A binder for the peptidase C39 domain-containing protein from the Terrabacteria group faces a chemically mixed surface. Nonpolar side chains from a helix and neighbouring strands lie beside acidic and basic groups, and covering polar atoms costs energy unless new partners replace the water they lose.

The target sequence is: MRPDESCVLDVVRYPQRFAPDEWPAGAVLAGEGAQHWSDRACGLACLRMVFDHFGLPVPSQWELLVEALELDAYTPRGWKHQGLADLAVRRGLVAVPLAIGGVDELHALLRGGGPVIVSVTHELPVDGRRGGHLVVVAGVRIPEHEVVFRDPSRWGGENSVVPAERFVQSFSGRGIAFSRAT

The starting design, a minibinder of 67 residues, is: SLKSLGKNIRFILIVLKNIDEDSFDEKDKKKLKRIRKILESQKKPFSKMTNEEFNKLFEKVKKIIDE

The predicted pose of the binder on its target:
């Protein structure tokens, strides 16, 4: 495989909002209802995209939320990347929270492992904020200088590719890398 | 553990360069610091390396992992 070849993986987008029939009637998790968790489930939807990519059974978002809360993977400041990684390890993946030095390293992780969950500012603004939302990086297009991603928010239903320069301005430099164990 | 990173050389090397050392015991932290000196000494970015260059770099790193 040539070092400067584009890499775009097949990643099916999953939304972070719970469908009306996914949330048991009257159910509350950690004191909160369906709307609260729909607003915050970006990390869980990203994991479902990763599981789908590797051909693993994709749990419902309800099942995954219950499991994540049992692991104490969510805090008022957001998803613990190690907690999300632990959910993937339970399913047989190598999953590693790490610093990622830019698009160059994203490209190499995609080619060497699989999709990468990354922390970005929602909607990828060019306003100095970096992080607070999770998306899956599915690809880097080299001649085009673009990042291909899957965002579980509603905005992500219509936005899946941006110039790399825009991406890096909202990218926190942190994420979770995945690969097969074998 | 440093040995639990799978089998893909590109993935392993990038992870070793960037993973938080605080997730390892003291023996593995010392190994990781030595590995990072080797990785940081590379003049070519990982995106520009051929498979052969990755293999040679990994052979150096694997000796430390296996100590």
């Amino acid at each position: 495989m040539r070092p400067d070849e584009s890499c775009v993986l097949d990643v099916v987008r999953y939304p972070q909002r719970f469908a009306p029939d996914e949330w048991p009637a009257g159910a509350v998790l950690a004191g909160e209802g369906a709307q609260h968790w729909s607003d915050r489930a970006c990390g869980l939807a990203c994991l479902r995209m990763v599981f789908d990519h590797f051909g693993l059974p994709v749990p419902s978002q309800w099942e995954l939320l219950v499991e994540a809360l049992e692991l104490d993977a969510y805090t008022p400041r957001g998803w613990k990347h190690q907690g999300l990684a632990d959910l993937a390890v339970r399913r047989g993946l190598v999953a590693v929270p790490l610093a990622i030095g830019g698009v160059d390293e994203l490209h190499a992780l995609l080619r060497g492992g699989g999709p990468v969950i990354v922390s970005v500012t929602h909607e990828l603004p060019v306003d100095g904020r970096r992080g607070g939302h999770l998306v899956v990086v599915a690809g880097v297009r080299i001649p085009e200088h673009e990042v291909v991603f899957r965002d579980p928010s509603r905005w992500g239903g219509e936005n899946s590719v941006v110039p790399a320069e825009r991406f890096v301005q909202s990218f926190s430099g942190r994420g979770i890398a995945f690969s097969r164990a074998t | 553990s440093l040995k639990s990173l799978g089998k893909n050389i590109r993935f392993i090397l990038i992870v070793l360069k960037n993973i938080d050392e605080d997730s390892f015991d003291e023996k593995d932290k010392k190994k990781l610091k030595r590995i990072r000196k080797i990785l940081e000494s590379q003049k070519k970015p990982f995106s520009k390396m051929t498979n052969e260059e990755f293999n040679k770099l990994f052979e150096k790193v694997k000796k430390i992992i296996d100590e």

All structures and binding effects described here are computed with a model rather than measured. Each step is made from the best design so far and compared with it.

The first step is M49T, and this form of the binder is predicted to grip the target about as tightly as the start. Met49 lies in a binder loop and only grazes the target's Pro3, as does the smaller, more polar threonine. So marginal a contact seems to need no particular chemistry, and the starting design is kept.

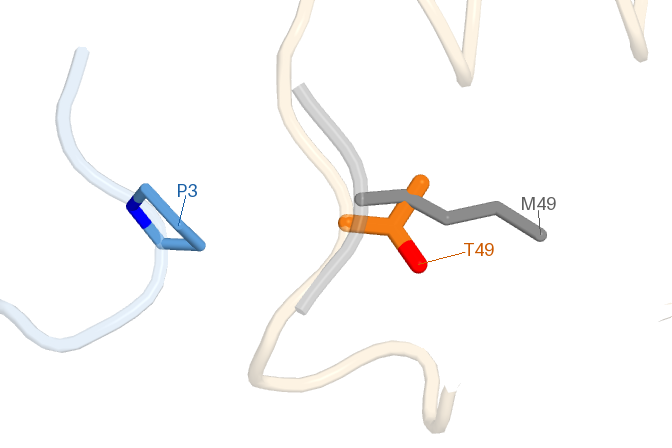
The M49T substitution beside target Pro3, with the old side chain in gray, the new one in orange and the target in blue. Each close-up shows one of several predicted models, with close polar atoms joined by dashes; the text counts only contacts that most of the models share.

The next variant, I14F, is severely impaired in predicted binding. Ile14, on the binder's first helix, rests against Ala108 and Leu109 of the target helix. With phenylalanine there, the binder cannot be placed reliably, so the new contacts are unknown. Both residues are hydrophobic, which suggests that the trouble lies in fitting a broad, rigid ring between the helices.

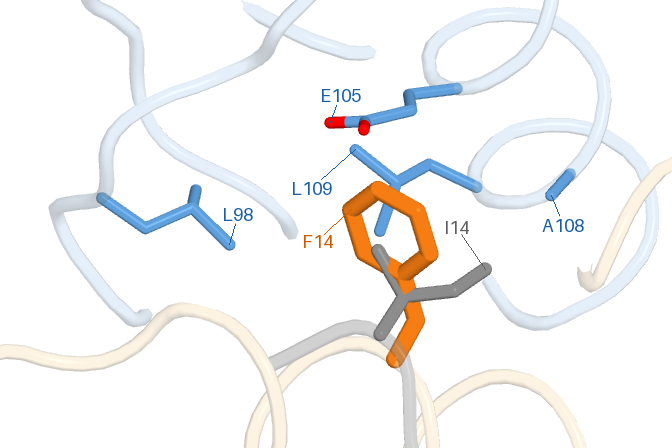
The I14F substitution with target Leu98, Glu105, Ala108 and Leu109.

For I14M together with K48G, the prediction is a loss. Methionine replaces the branched side chain facing target Ala108 and Leu109, while glycine removes a loop lysine that just brushes target Pro3. No dependable complex emerges, and this step alone cannot divide the blame.

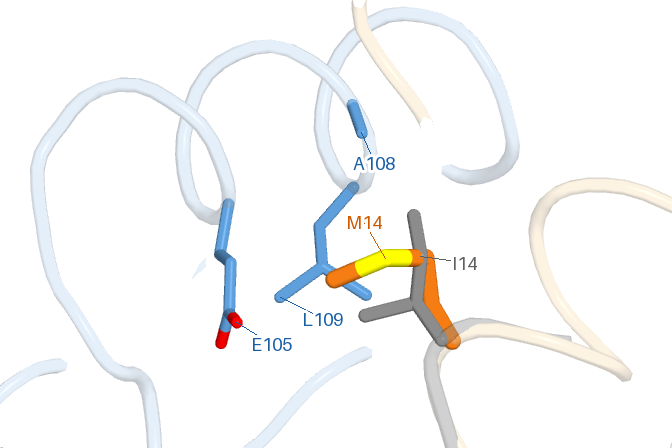
The I14M substitution with target Glu105, Ala108 and Leu109.

Pairing N8K with K17M is computed to destabilize binding. The binder's loop residue Asn8 lies against target Gly112 and hydrogen-bonds to its backbone. Lys8 instead meets target Thr182, and the binder's Lys7 settles against Gly112. On the first helix, Lys17 gives up its salt bridge with target Glu105, and the uncharged methionine finds no lasting partner. Either lost polar interaction could account for the decline.

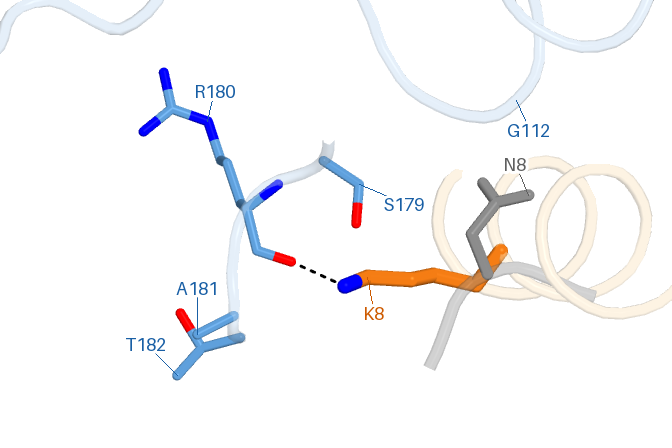
The N8K substitution with target Gly112 and the stretch from Ser179 to Thr182.

The F11P form is expected to hold the target far less tightly. Phe11 projects from the binder's first helix into a patch formed by target Val94, Leu109, Gly112, Gly113, Ala177, Phe178 and Ser179. Such a largely nonpolar surface, with glycines that allow a close approach, suits a flat aromatic ring. The proline variant gives no trustworthy structure of the complex, but proline probably both leaves this patch uncovered and disturbs the helix, since it lacks a backbone amide hydrogen.

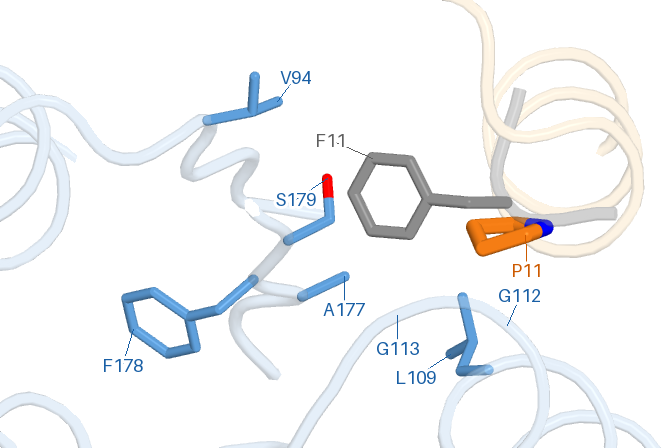
The F11P substitution among target Val94, Leu109, Gly112, Gly113, Ala177, Phe178 and Ser179.

With S47Y, modelled binding is impaired. Ser47, in a binder loop, hydrogen-bonds to target Asp104, whereas tyrosine merely leans on that residue. Its hydroxyl sits much farther from the backbone and apparently cannot do the same job. The binder's Lys17 and Asn18 also lose their salt bridge and hydrogen bond to target Glu105, suggesting that the ring shifts the fit beyond its own loop.

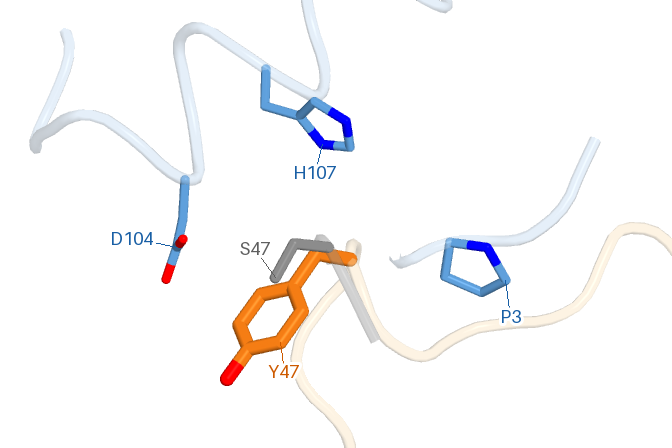
The S47Y substitution with target Pro3, Asp104 and His107.

The computed result for S4G combined with I19P is a loss. Binder position 4 only skims target Val94, whether it holds serine or glycine. Ile19, just past the first helix, makes a nonpolar contact with target Val96 that proline does not keep, and the adjacent binder Asn18 comes away from target Leu98. These changes point toward I19P, although the two substitutions are not tested apart.

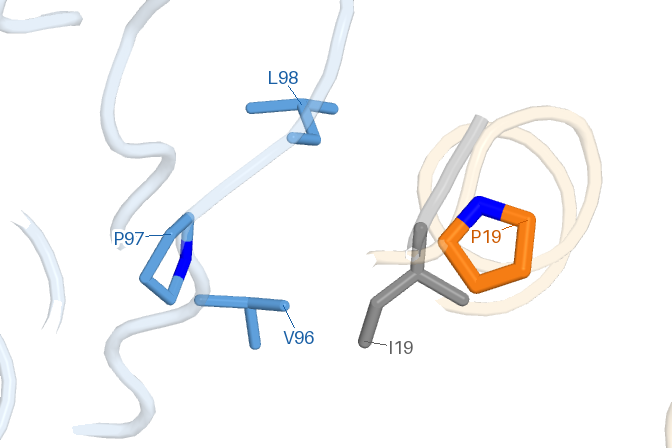
The I19P substitution with target Val96, Pro97 and Leu98.

The substitution N51Y is predicted to be neutral for binding. Asn51, on the binder's third helix, has only a glancing contact with target Met1, and tyrosine makes no persistent contact. An aromatic ring seems to offer little without a surface to cover, and the starting design remains the best design so far.

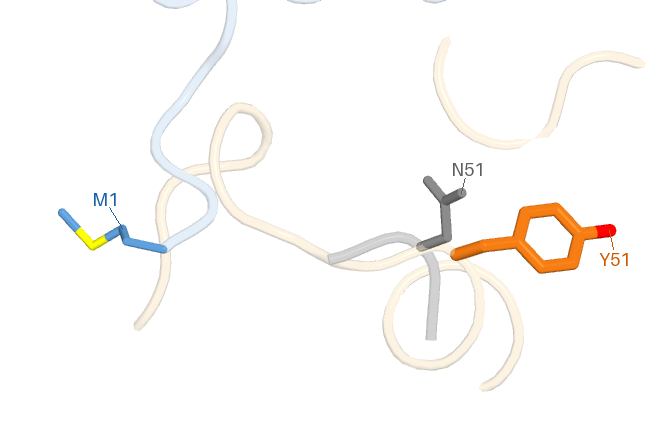
The N51Y substitution near target Met1.

In the model, the K7H form grips the target about as firmly as before. The binder's loop residue Lys7 is at the edge of contact with target Ala181, and histidine lightly brushes both Ala181 and Thr182. Neither side chain engages this end of the target closely, which fits the unchanged result. Lysine stays.

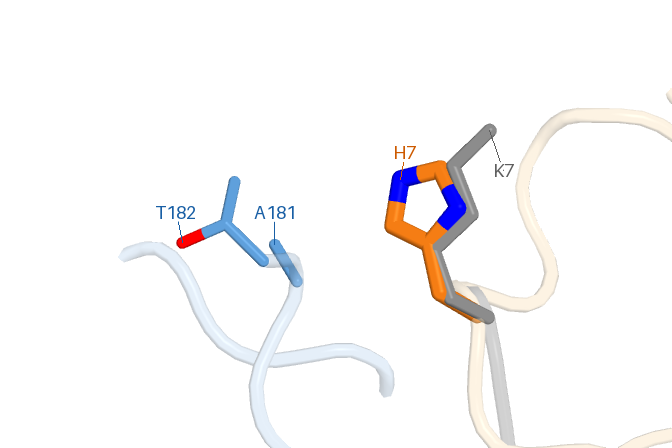
The K7H substitution with target Ala181 and Thr182.

The F46R variant has impaired predicted binding. Phe46, in a binder loop, scarcely reaches target Asp104. Arginine might seem a natural partner for that aspartate, yet the variant has no reliable bound arrangement. The contacts do not explain the loss, though phenylalanine may help support the binder's own loop.

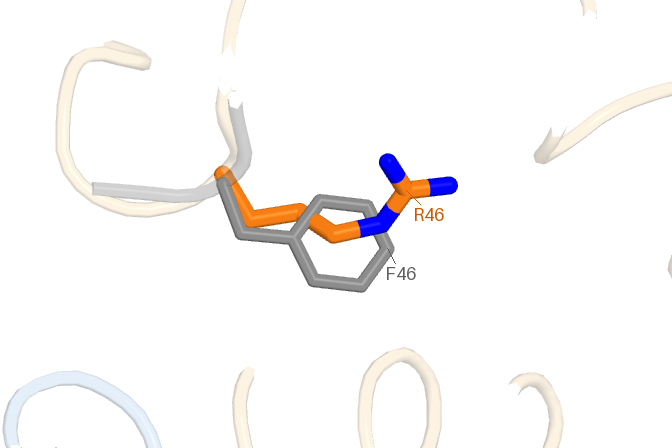
The F46R substitution, with no target residue close enough to be drawn.

For I14M on its own, the prediction is a loss. Methionine keeps the contacts with target Ala108 and Leu109 and also reaches Glu105, but the binder's Asn18, a helical turn away, parts from target Ala99. The longer chain may nudge the helix out of position, so reaching more of the target need not mean fitting it better. This substitution is evidently unfavourable even without K48G.

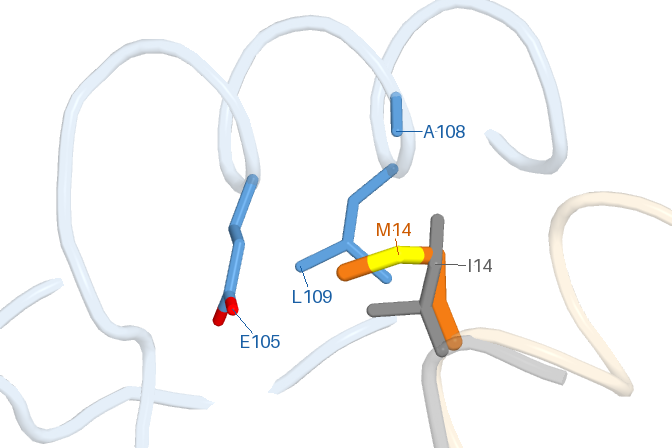
The I14M substitution beside target Glu105, Ala108 and Leu109.

Together, N8A and N18F are computed to be strongly destabilizing for binding. Alanine lacks the side-chain amide of binder Asn8, the residue that hydrogen-bonds to target Gly112. Binder Asn18 lies against target Leu98 and Ala99 while hydrogen-bonding to Glu105, a bond that a phenylalanine ring cannot supply. The variant cannot be positioned with confidence, so lost hydrogen bonds and added bulk both remain possible causes.

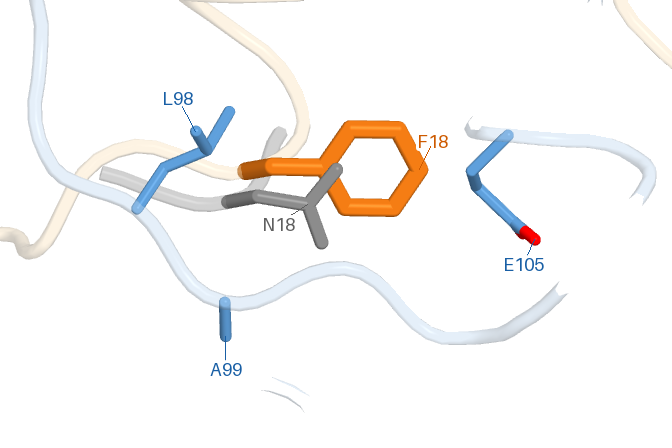
The N18F substitution with target Leu98, Ala99 and Glu105.

The form carrying I14Y and M49L is predicted to grip less tightly. Its placement on the target is uncertain, leaving only the old contacts as a guide. Binder position 49 hardly meets target Pro3 and tolerates threonine, so suspicion falls on the tyrosine facing target Ala108 and Leu109. That inference agrees with the results for phenylalanine and methionine there.

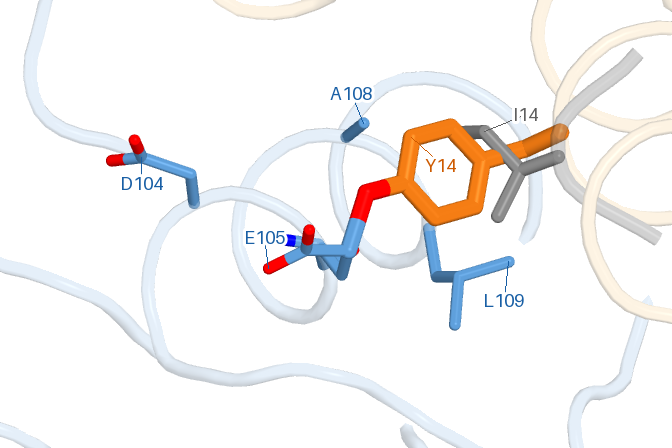
The I14Y substitution with target Asp104, Glu105, Ala108 and Leu109.

With I14V and S23V, modelled binding is greatly improved, and this variant becomes the best design so far. Val14 keeps the contact with target Leu109 and exchanges Ala108 for Glu105. Binder Lys17 now also presses against Glu105, while binder Phe46 meets target Ala108 and gains a backbone hydrogen bond to Asp104. Valine is branched like isoleucine but one carbon smaller, and may let the proteins settle closer. Binder loop position 23 has no lasting target contact before or after, though an indirect contribution cannot be excluded.

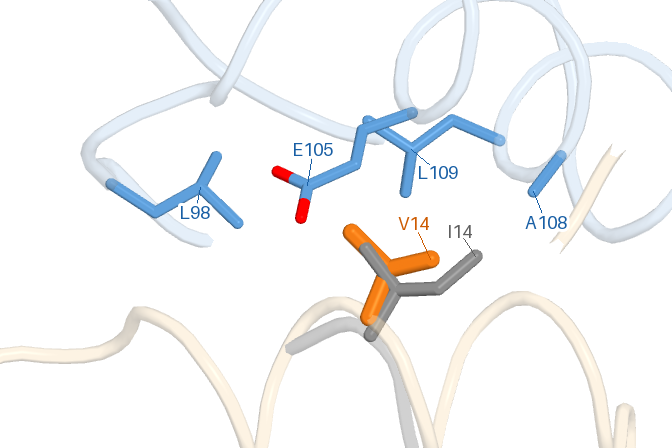
The I14V substitution with target Leu98, Glu105, Ala108 and Leu109.

Adding I9P to that design gives a predicted gain, and it too is carried forward. Neither residue at binder position 9 steadily contacts the target. Elsewhere, binder Phe11 gains contact with target Gly112, while the binder loses the Asn8 hydrogen bond to Gly112, the Phe46 contact with Ala108 and a backbone hydrogen bond from Ser47 to target Asp4. These shifts do not readily explain a gain. Position 9 begins the first helix, however, where proline needs no amide hydrogen and may stiffen the backbone usefully.

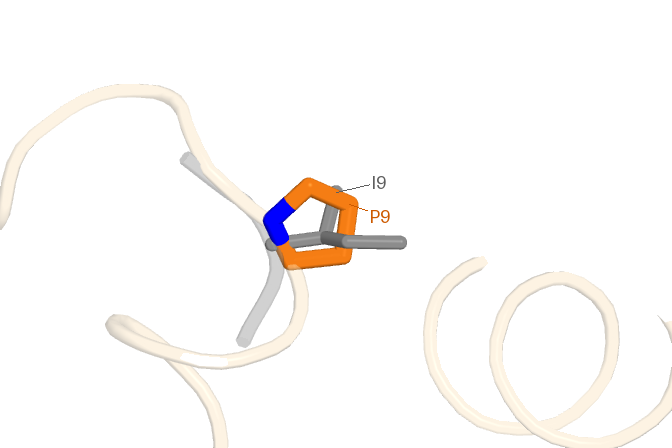
The I9P substitution, with no target residue near enough to be shown.

The substitution F54I is computed to stabilize binding and is retained. Position 54 lies on the binder's third helix and has no sustained target contact with either side chain. Binder Thr50 comes to rest on target Pro3, while binder Lys17 loses its packing against Glu105 and Ser47 its backbone hydrogen bond to Asp104. The cause is unclear from these contacts, but repacking within the binder may adjust how it meets the target.

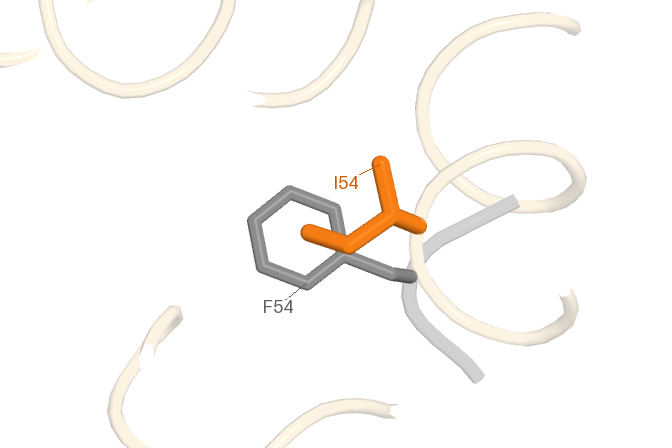
The F54I substitution, with no target residue within drawing distance.

The best design overall carries I9P, I14V, S23V and F54I. It is predicted to bind far better than the start, with a confidently modelled interface, and its sequence is: SLKSLGKNPRFILVVLKNIDEDVFDEKDKKKLKRIRKILESQKKPFSKMTNEEINKLFEKVKKIIDE

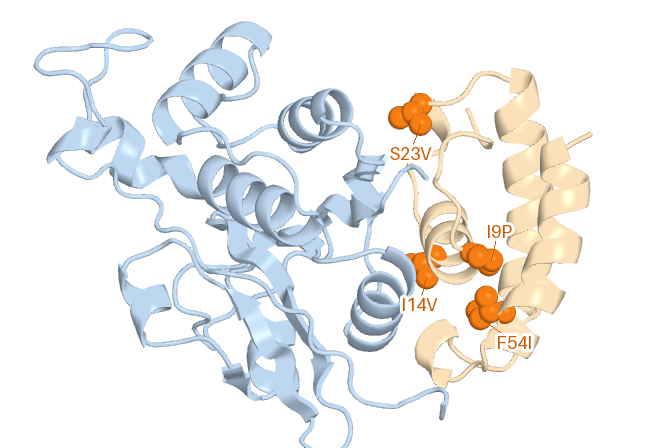
The whole final complex, with the target in pale blue, the binder in pale orange and the side chains that differ from the start as orange spheres.

For this target, the predictions favor a binder helix with a closely fitted nonpolar face. The binder's aromatic Phe11 covers the patch around target Leu109, Gly112 and Phe178, and its aliphatic Val15 and Ile19 cover target Val96. Binder position 14 does best with a small, branched side chain, although valine is tested only alongside S23V. Around this core, the target's acids call for polar partners: a positive Lys17 and a hydrogen-bonding Asn18 for Glu105, and a compact Ser47 for Asp104.

The predictions disfavor long or aromatic side chains at binder position 14, proline at 11 and probably at 19, arginine at 46 and tyrosine at 47, as well as the paired substitutions that remove partners of target Glu105. Away from the contact surface, they favor proline at the start of the binder's first helix and isoleucine at position 54, presumably for the way these residues support the face that meets the target.